Engineer: The surface in play is a mostly helical patch, with a short loop beside it, on holo-[acyl-carrier-protein] synthase from a member of the Parcubacteria group. This enzyme attaches the phosphopantetheine arm to acyl carrier protein. The binder is a nanobody, and both chains are numbered sequentially.
Target sequence: MNSVRKNIGFDLVEIARFKKLGKNAPFFKKVFTERERLYCFLYKNPFPHLAGIFAAKEAAAKALGVNKFPFAAIEVRHAPSGKPELWLGGKRIKRVAVSISHTDTAAGAVVIVNGR
Starting binder sequence: QVQLVETGGGLVQAGGSLRLSCAASGRLFSESLMAWFRQAPGTEREFVALISSDGLKFYADSVKGRFVISRDNDKNMAYLQMNSLKSEDTAIYYCGAGTGDRYGNVGSPNYYDYWGQGTQVTVSS

Folding the sequences together gives this model.
Amino acid sequence: MNSVRKNIGFDLVEIARFKKLGKNAPFFKKVFTERERLYCFLYKNPFPHLAGIFAAKEAAAKALGVNKFPFAAIEVRHAPSGKPELWLGGKRIKRVAVSISHTDTAAGAVVIVNGR
Amino acid sequence: QVQLVETGGGLVQAGGSLRLSCAASGRLFSESLMAWFRQAPGTEREFVALISSDGLKFYADSVKGRFVISRDNDKNMAYLQMNSLKSEDTAIYYCGAGTGDRYGNVGSPNYYDYWGQGTQVTVSS
């Protein structure tokens, strides 16, 4: 019997979690790369984007089955189209699809790992 | 403690190119976030491009694909190569430096501690 198993990760994060932290909190350096922080802080309201990137990292860890992964080791980048991408060790993870979305109060991300 | 001087502005026809330079003095240039902003008459100073101390680059949507920011830490210089210029690019261009260890809205002029006097870019049709 051929069992098809898709590696999928999902995470949902309250944006208020990031609003409570000061912009100078050590948390931001621990979780986000410099690239991710600069991307978010170009927006007038950076918190939905910070939450979205955080959710994508959580979803990626679940989809890749990595429990000890330092948050800053996975990097979320954006293609010229605006489409999110995952990077590890300076290389894009091409077999991964990621989607990020947010409301006024929450951000979510889905990561799907294609076995091929 | 940081002084910034912009050069390279001038009059150019639409579709043309200019290269702006920002000469910095002071010990902290290699550690600074450098940015270009511009201000047209009757408007507020708007973000154009930034480059981090490690060379990460970000652009305003209005200039993406046409402008290239760069830096040379050995010469304490930041540059803005402006290609495919349009009349709406006409403005005074300012170089700014952010030296803080804190995070804030880097697209806002208020983030930057040091500014040059600006250089005029005029794009004629």
What does the binder cover, and how do we know?

Analyst: We know it only from computation: the structures and all the outcomes we discuss are model output, and nothing has been measured. The modelled patch mixes greasy target residues (L38, F41, L42) with charged ones (K23, K29, E34, R35, R37), plus N24 and Y39. Binder residues L33, F47, L50, L56 and F58 cover the greasy part, with V106 from CDR3. Binder Y103, also in CDR3, reaches toward K23, N24, K29, R37 and F41. Binder D54 sits near target E34, two like charges close together.

Engineer: Start in CDR3, with V106→D. Is binding to the target preserved in that variant?

Analyst: No, it's predicted to be greatly reduced, so the starting design remains the current lead. V106 rests on target F41 and L42 and shares a backbone-to-backbone hydrogen bond with F41. With D106 the model finds no placement it trusts. A likely reason is that a negative charge suits such greasy neighbors poorly.

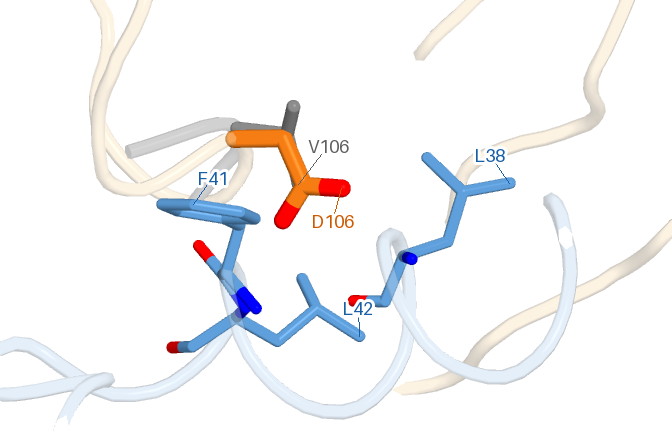
V106→D laid onto the earlier design's pose, near target L38, F41 and L42, with the old side chain gray, the new one orange and the target's residues blue. Here and below, any dashes link polar atoms that lie close in one sampled model; a bond that most other predictions lack is treated as absent in the text.

Engineer: Next round, CDR1: E31→K. Could it weaken the interaction with the target?

Analyst: Unlikely; it's expected to stay similar, and the lead doesn't change. Neither E31 nor K31 makes a steady contact with the target, so even a reversal of charge has little to act on here.

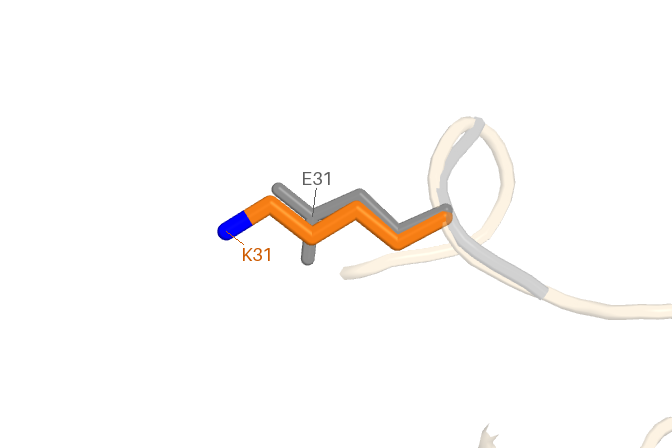
E31→K, with no target residue close enough to be drawn.

Engineer: And T99→I, at the start of CDR3. Does it strengthen how the binder holds onto the target?

Analyst: No, predicted binding stays roughly where it was, and the lead stands. T99 has no lasting contact with the target, and I99 gains none. A greasier side chain probably can't help where it meets nothing.

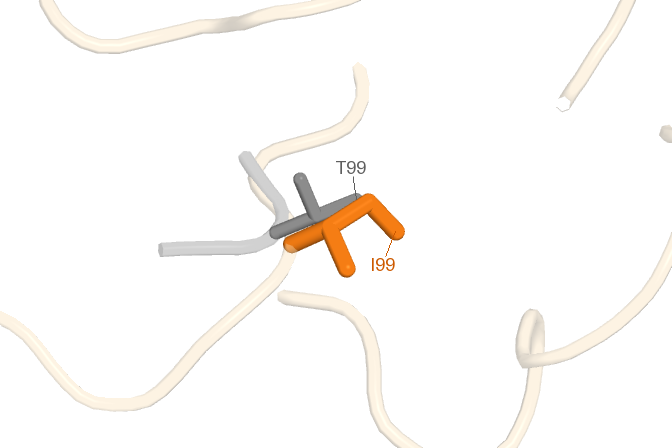
T99→I, with no target residue close enough to be drawn.

Engineer: Now four CDR3 substitutions together: D101→S, R102→N, N105→S and G107→Y. In which direction do they push binding?

Analyst: Sharply downward, by the model's estimate, so the lead is kept. All four residues touch the target only lightly: D101 at K29, R102 at N24, N105 along F41 to K44, and G107 at F41 and L42. The changed loop has no reliable pose. Losing the charges of D101 and R102 may contribute, but the round can't say which substitution does the harm.

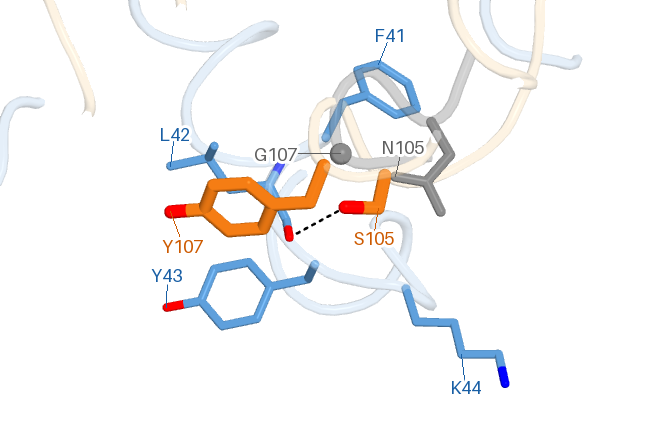
N105→S and G107→Y, near target F41, L42, Y43 and K44.

Engineer: What happens to binding if we go with a smaller pair, D101→E and G107→S?

Analyst: It's predicted to get much weaker, and the lead holds. E101 keeps the negative charge that D101 places near target K29, and S107 is a small replacement beside F41 and L42. Even so, the pose becomes unreliable. The light starting contacts don't explain so large a drop, and the two effects can't be separated.

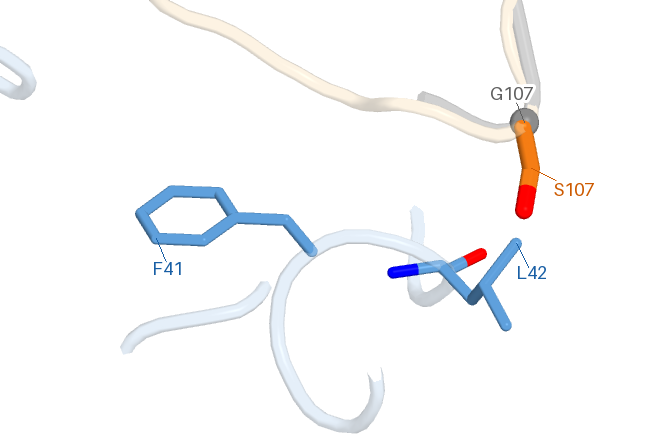
G107→S laid onto the earlier design's pose, near target F41 and L42.

Engineer: Over to CDR2, with one CDR3 change: L50→E, D54→N, F58→P and G107→A. Is binding preserved?

Analyst: No, the model expects a severe loss, and the lead is unchanged. L50 packs against target L42, while F58 spans R35, L38, Y39 and L42. E50 and P58 replace a greasy side chain and an aromatic ring, a plausible reason for the collapse. D54→N removes the like charge near E34, but any benefit can't be seen in this company.

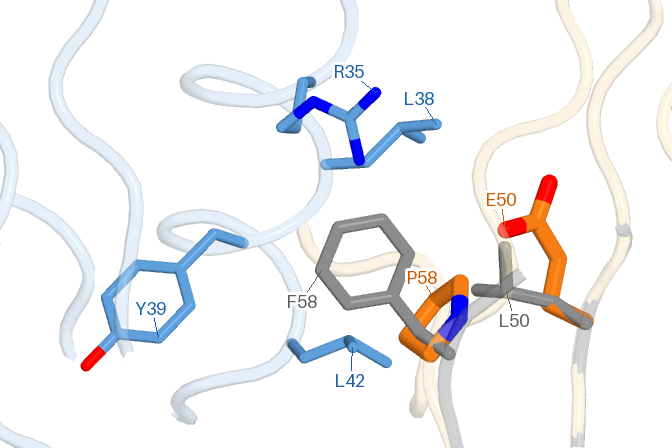
F58→P and L50→E laid onto the earlier design's pose, near target R35, L38, Y39 and L42.

Engineer: Back in CDR3, could Y103→N with G104→D weaken the interaction?

Analyst: Yes, it likely weakens it a great deal, and the lead survives. Y103 lies across K23, N24, K29, R37 and F41 of the target, and G104 just reaches F41. No dependable pose remains. N103 lacks the aromatic ring that covered those residues, which may be the reason, though D104 could share the blame.

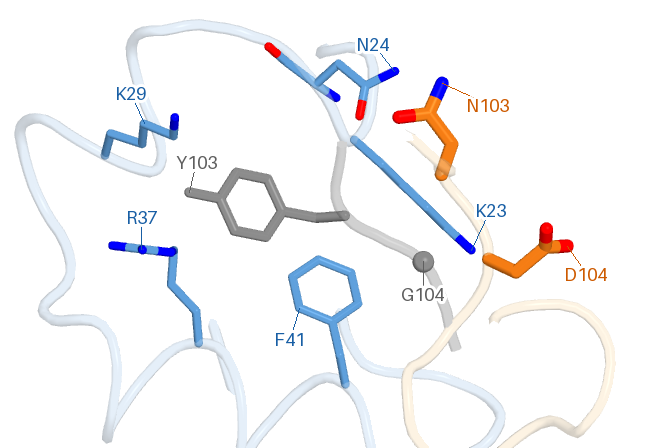
Y103→N and G104→D laid onto the earlier design's pose, near target K23, N24, K29, R37 and F41.

Engineer: In CDR2, does S52→R plus F58→L strengthen the hold on the target?

Analyst: No, predicted binding gets far weaker, so the lead stays put. S52 lightly meets target E34 and L38, and F58 covers R35, L38, Y39 and L42. L58 stays greasy but loses the ring, while R52 is much bulkier than serine. Either might upset the fit, and the pair alone doesn't tell us which.

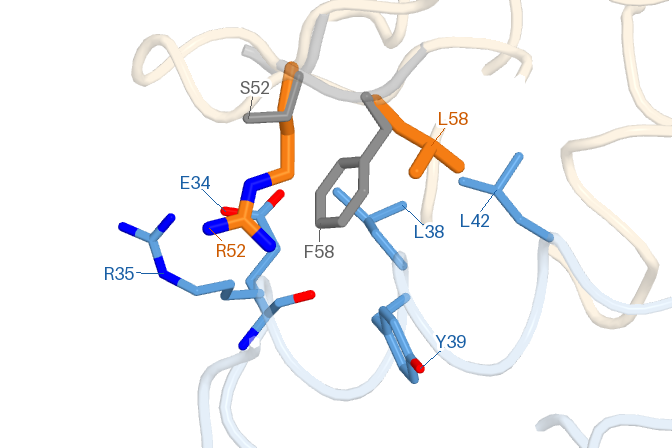
F58→L and S52→R laid onto the earlier design's pose, near target E34, R35, L38, Y39 and L42.

Engineer: Then L50→I in CDR2 with Y103→A in CDR3. Which way does binding go?

Analyst: Steeply downward in the predictions; the lead is retained. I50 is a mild swap for the leucine that packs on target L42. A103 strips away the ring that touched K23, N24, K29, R37 and F41, so it's the likelier culprit, but the round doesn't isolate it.

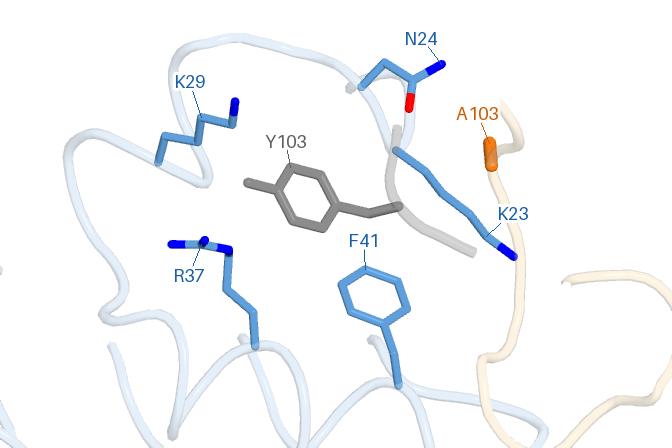
Y103→A laid onto the earlier design's pose, near target K23, N24, K29, R37 and F41.

Engineer: What happens if we make S52→R by itself?

Analyst: Binding is predicted to get much weaker, and the lead is the same as before. This variant does isolate the residue: R52 is enough to lose the confident pose. Its positive charge might have been expected to suit target E34, so bulk beside E34 and L38 is the more likely problem.

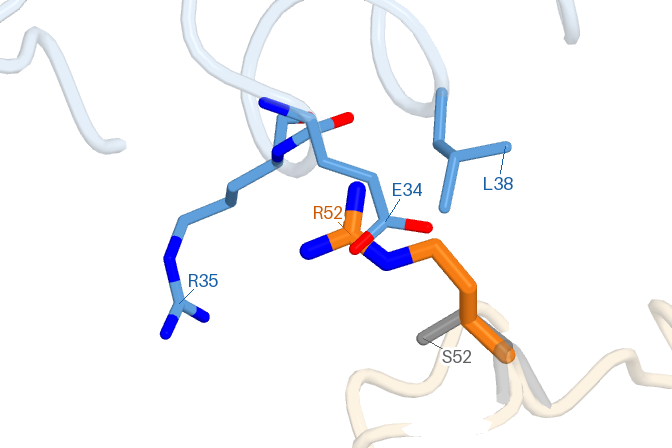
S52→R laid onto the earlier design's pose, near target E34, R35 and L38.

Engineer: At the tip of CDR3, G104→M. Is binding preserved?

Analyst: Preserved and, by prediction, greatly improved: this becomes the current lead. G104 only grazed target F41, whereas M104 packs against it, probably because it brings a greasy side chain where there was none. The surroundings shift too. D101 gains a backbone hydrogen bond to R37, R102 packs on A25, and L50 adds L38. L33 eases off L38, and Y103 gives up K23 and F41 and now engages E34 and L38.

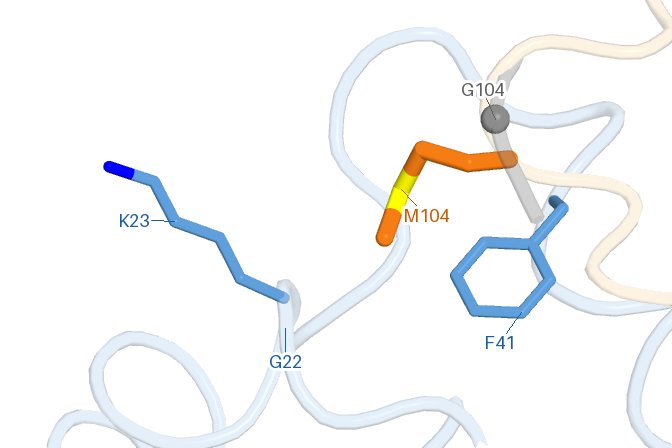
G104→M, near target G22, K23 and F41.

Engineer: Building on M104, could R102→K weaken the interaction?

Analyst: Yes, it likely weakens it substantially, so the M104 design remains the lead. R102 packs on target A25; K102 merely skims N24, and D101's backbone hydrogen bond to R37 disappears. L33 recovers L38, but that doesn't compensate. Both side chains are positive, so charge alone doesn't explain the drop; the lost contacts may.

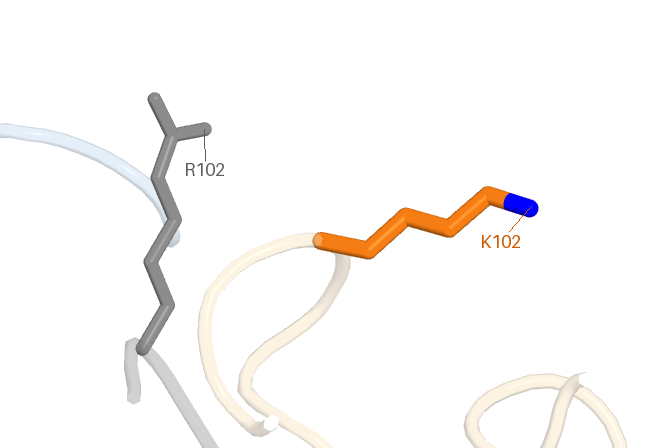
R102→K, with the old binder laid onto the new pose and no target residue close enough to be drawn.

Engineer: Does combining L50→Y, D54→N, Y103→M and G107→Y strengthen the hold?

Analyst: No, the model has binding falling heavily, and the lead is untouched. In this lead, Y103 hydrogen-bonds to target E34 and packs on E34 and L38, while L50 packs on L38 and L42. M103 can't offer the tyrosine's polar group, one possible reason the pose is lost. The other three substitutions remain unresolved.

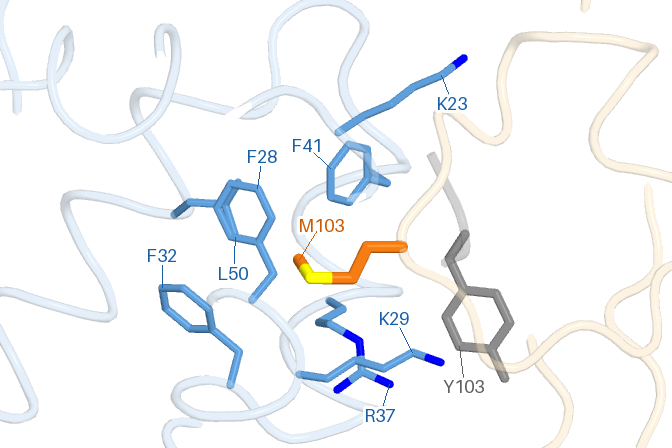
Y103→M, near target K23, F28, K29, F32, R37, F41 and L50.

Engineer: Another mixed round: L33→M in CDR1, S52→R in CDR2, and V106→I and G107→N in CDR3. In which direction?

Analyst: Strongly downward, as predicted, and the lead carries on. R52 was damaging alone in the starting design, so it may well be responsible here. That leaves M33, near target L38, and I106, among L38, F41 and L42, without a fair test, and N107 as well.

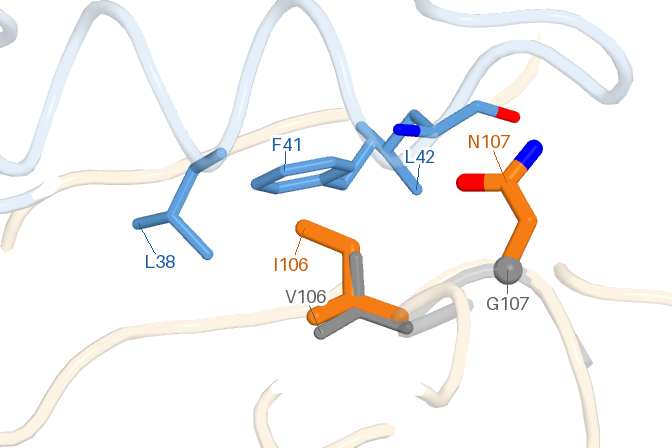
V106→I and G107→N laid onto the earlier design's pose, near target L38, F41 and L42.

Engineer: What happens to binding with F58→M and Y103→Q?

Analyst: It's expected to become much weaker; the lead is kept. Both substitutions remove an aromatic ring, F58's from R35, L38, Y39 and L42 and Y103's from E34 and L38. That shared loss is a reasonable explanation for the missing pose, though neither change is tested singly.

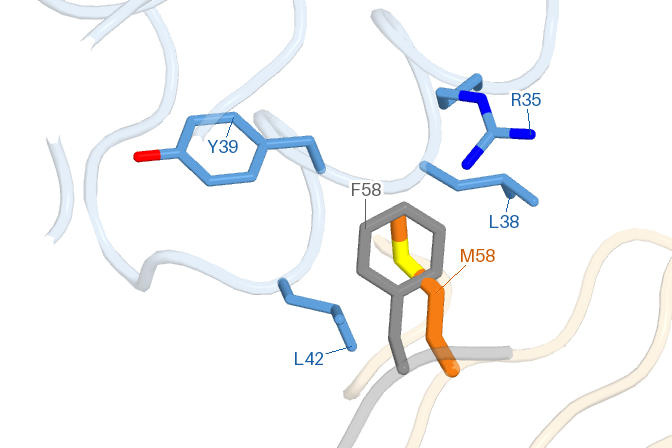
F58→M, near target R35, L38, Y39 and L42.

Engineer: Try S52→Y alone. Is binding preserved?

Analyst: No, it's predicted to be heavily reduced, and the lead stays. Like R52, Y52 is far larger than the serine it replaces beside target E34 and L38. Two such different side chains both failing points to size, not charge, as the likely trouble.

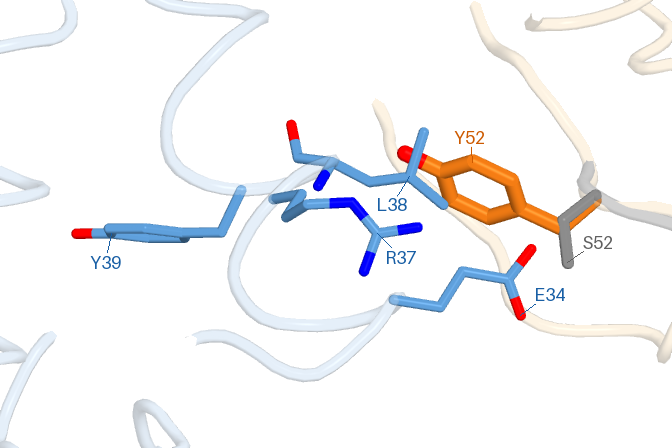
S52→Y laid onto the earlier design's pose, near target E34, R37, L38 and Y39.

Engineer: Now R102→K again, this time with M104→Y. Could the pair weaken the interaction?

Analyst: Unlikely; it's predicted to strengthen it, and the pair becomes the current lead. Y104 packs on target K23, F41 and F47, where M104 packed on F41 alone, and K102 now packs on N24. The broad aromatic ring probably helps Y104 span more of the surface. K102 hurt beside M104, so its value seems to depend on its neighbor; Y104 hasn't been tried without it.

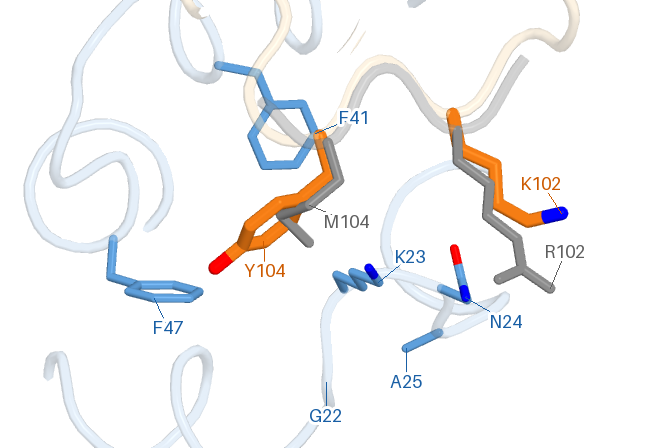
M104→Y and R102→K, near target G22, K23, N24, A25, F41 and F47.

Engineer: On that lead, L28→A and E31→K in CDR1, L56→I in CDR2 and T99→I in CDR3. Does this strengthen the hold?

Analyst: Yes, the model predicts stronger binding, and the set is carried forward. The contacts don't explain why. I56 packs on the same target residues as L56 did (E34, R35 and L38), and the other three positions have no steady contact before or after. K31 and I99 were each neutral alone in the starting design, so the gain can't be assigned.

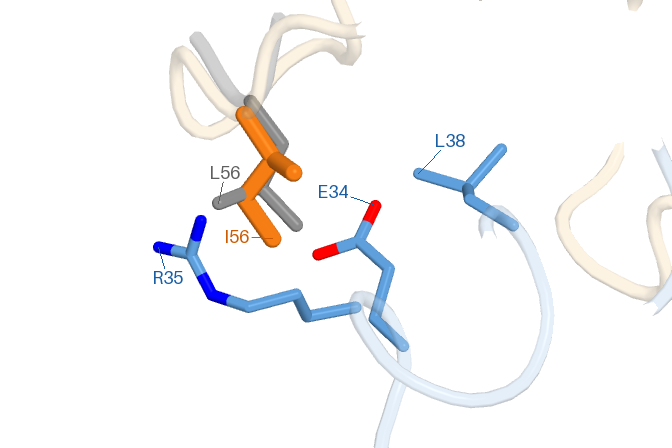
L56→I, near target E34, R35 and L38.

Engineer: So which design is best overall?

Analyst: That one. It carries A28, K31, I56, I99, K102 and Y104, and is predicted to bind far better than the starting design.
Final binder sequence: QVQLVETGGGLVQAGGSLRLSCAASGRAFSKSLMAWFRQAPGTEREFVALISSDGIKFYADSVKGRFVISRDNDKNMAYLQMNSLKSEDTAIYYCGAGIGDKYYNVGSPNYYDYWGQGTQVTVSS

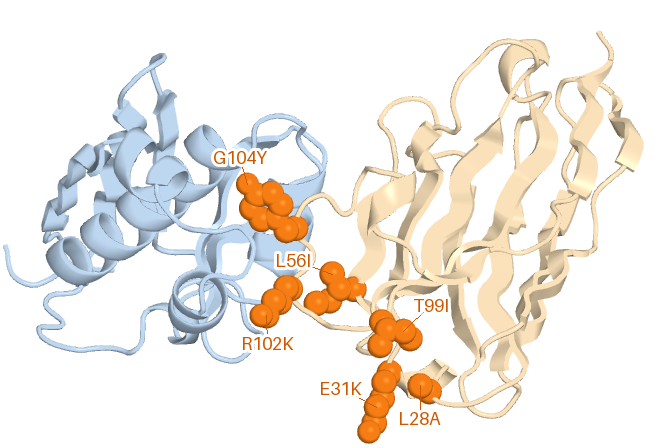
The whole final complex, with the target pale blue, the binder pale orange, and the side chains that differ from the start as orange spheres.

Engineer: What does this target want from a binder?

Analyst: The predictions favor a greasy, partly aromatic surface edged with well-placed polar groups. Binder F47, L50, I56, F58 and V106 cover target L38 and L42 and their neighbors, with L33 helping at L38. Charge at 106 is predicted to be harmful. Every round that replaced F58 failed, but always in company, so keeping its ring is a sensible default, not a proven need.

In CDR3, position 104 favors a side chain that covers F41: methionine beat glycine, and tyrosine, paired with K102, did better still. Keep Y103, which hydrogen-bonds to E34; all its replacements failed, though never alone. K102 looks useful beside Y104, where it hydrogen-bonds to the backbone of N24, but not beside M104. D101 forms a salt bridge with K29 in the final model, and both rounds that changed it failed, again in mixed sets.

At 52, stay small: serine hydrogen-bonds to E34, while arginine and tyrosine each failed alone. Leave G107 as it is for now, since every set that changed it failed, though its own role is unresolved. D54 still sits near E34 with the same charge, and D54→N has only been tried among riskier changes, so it remains an open question.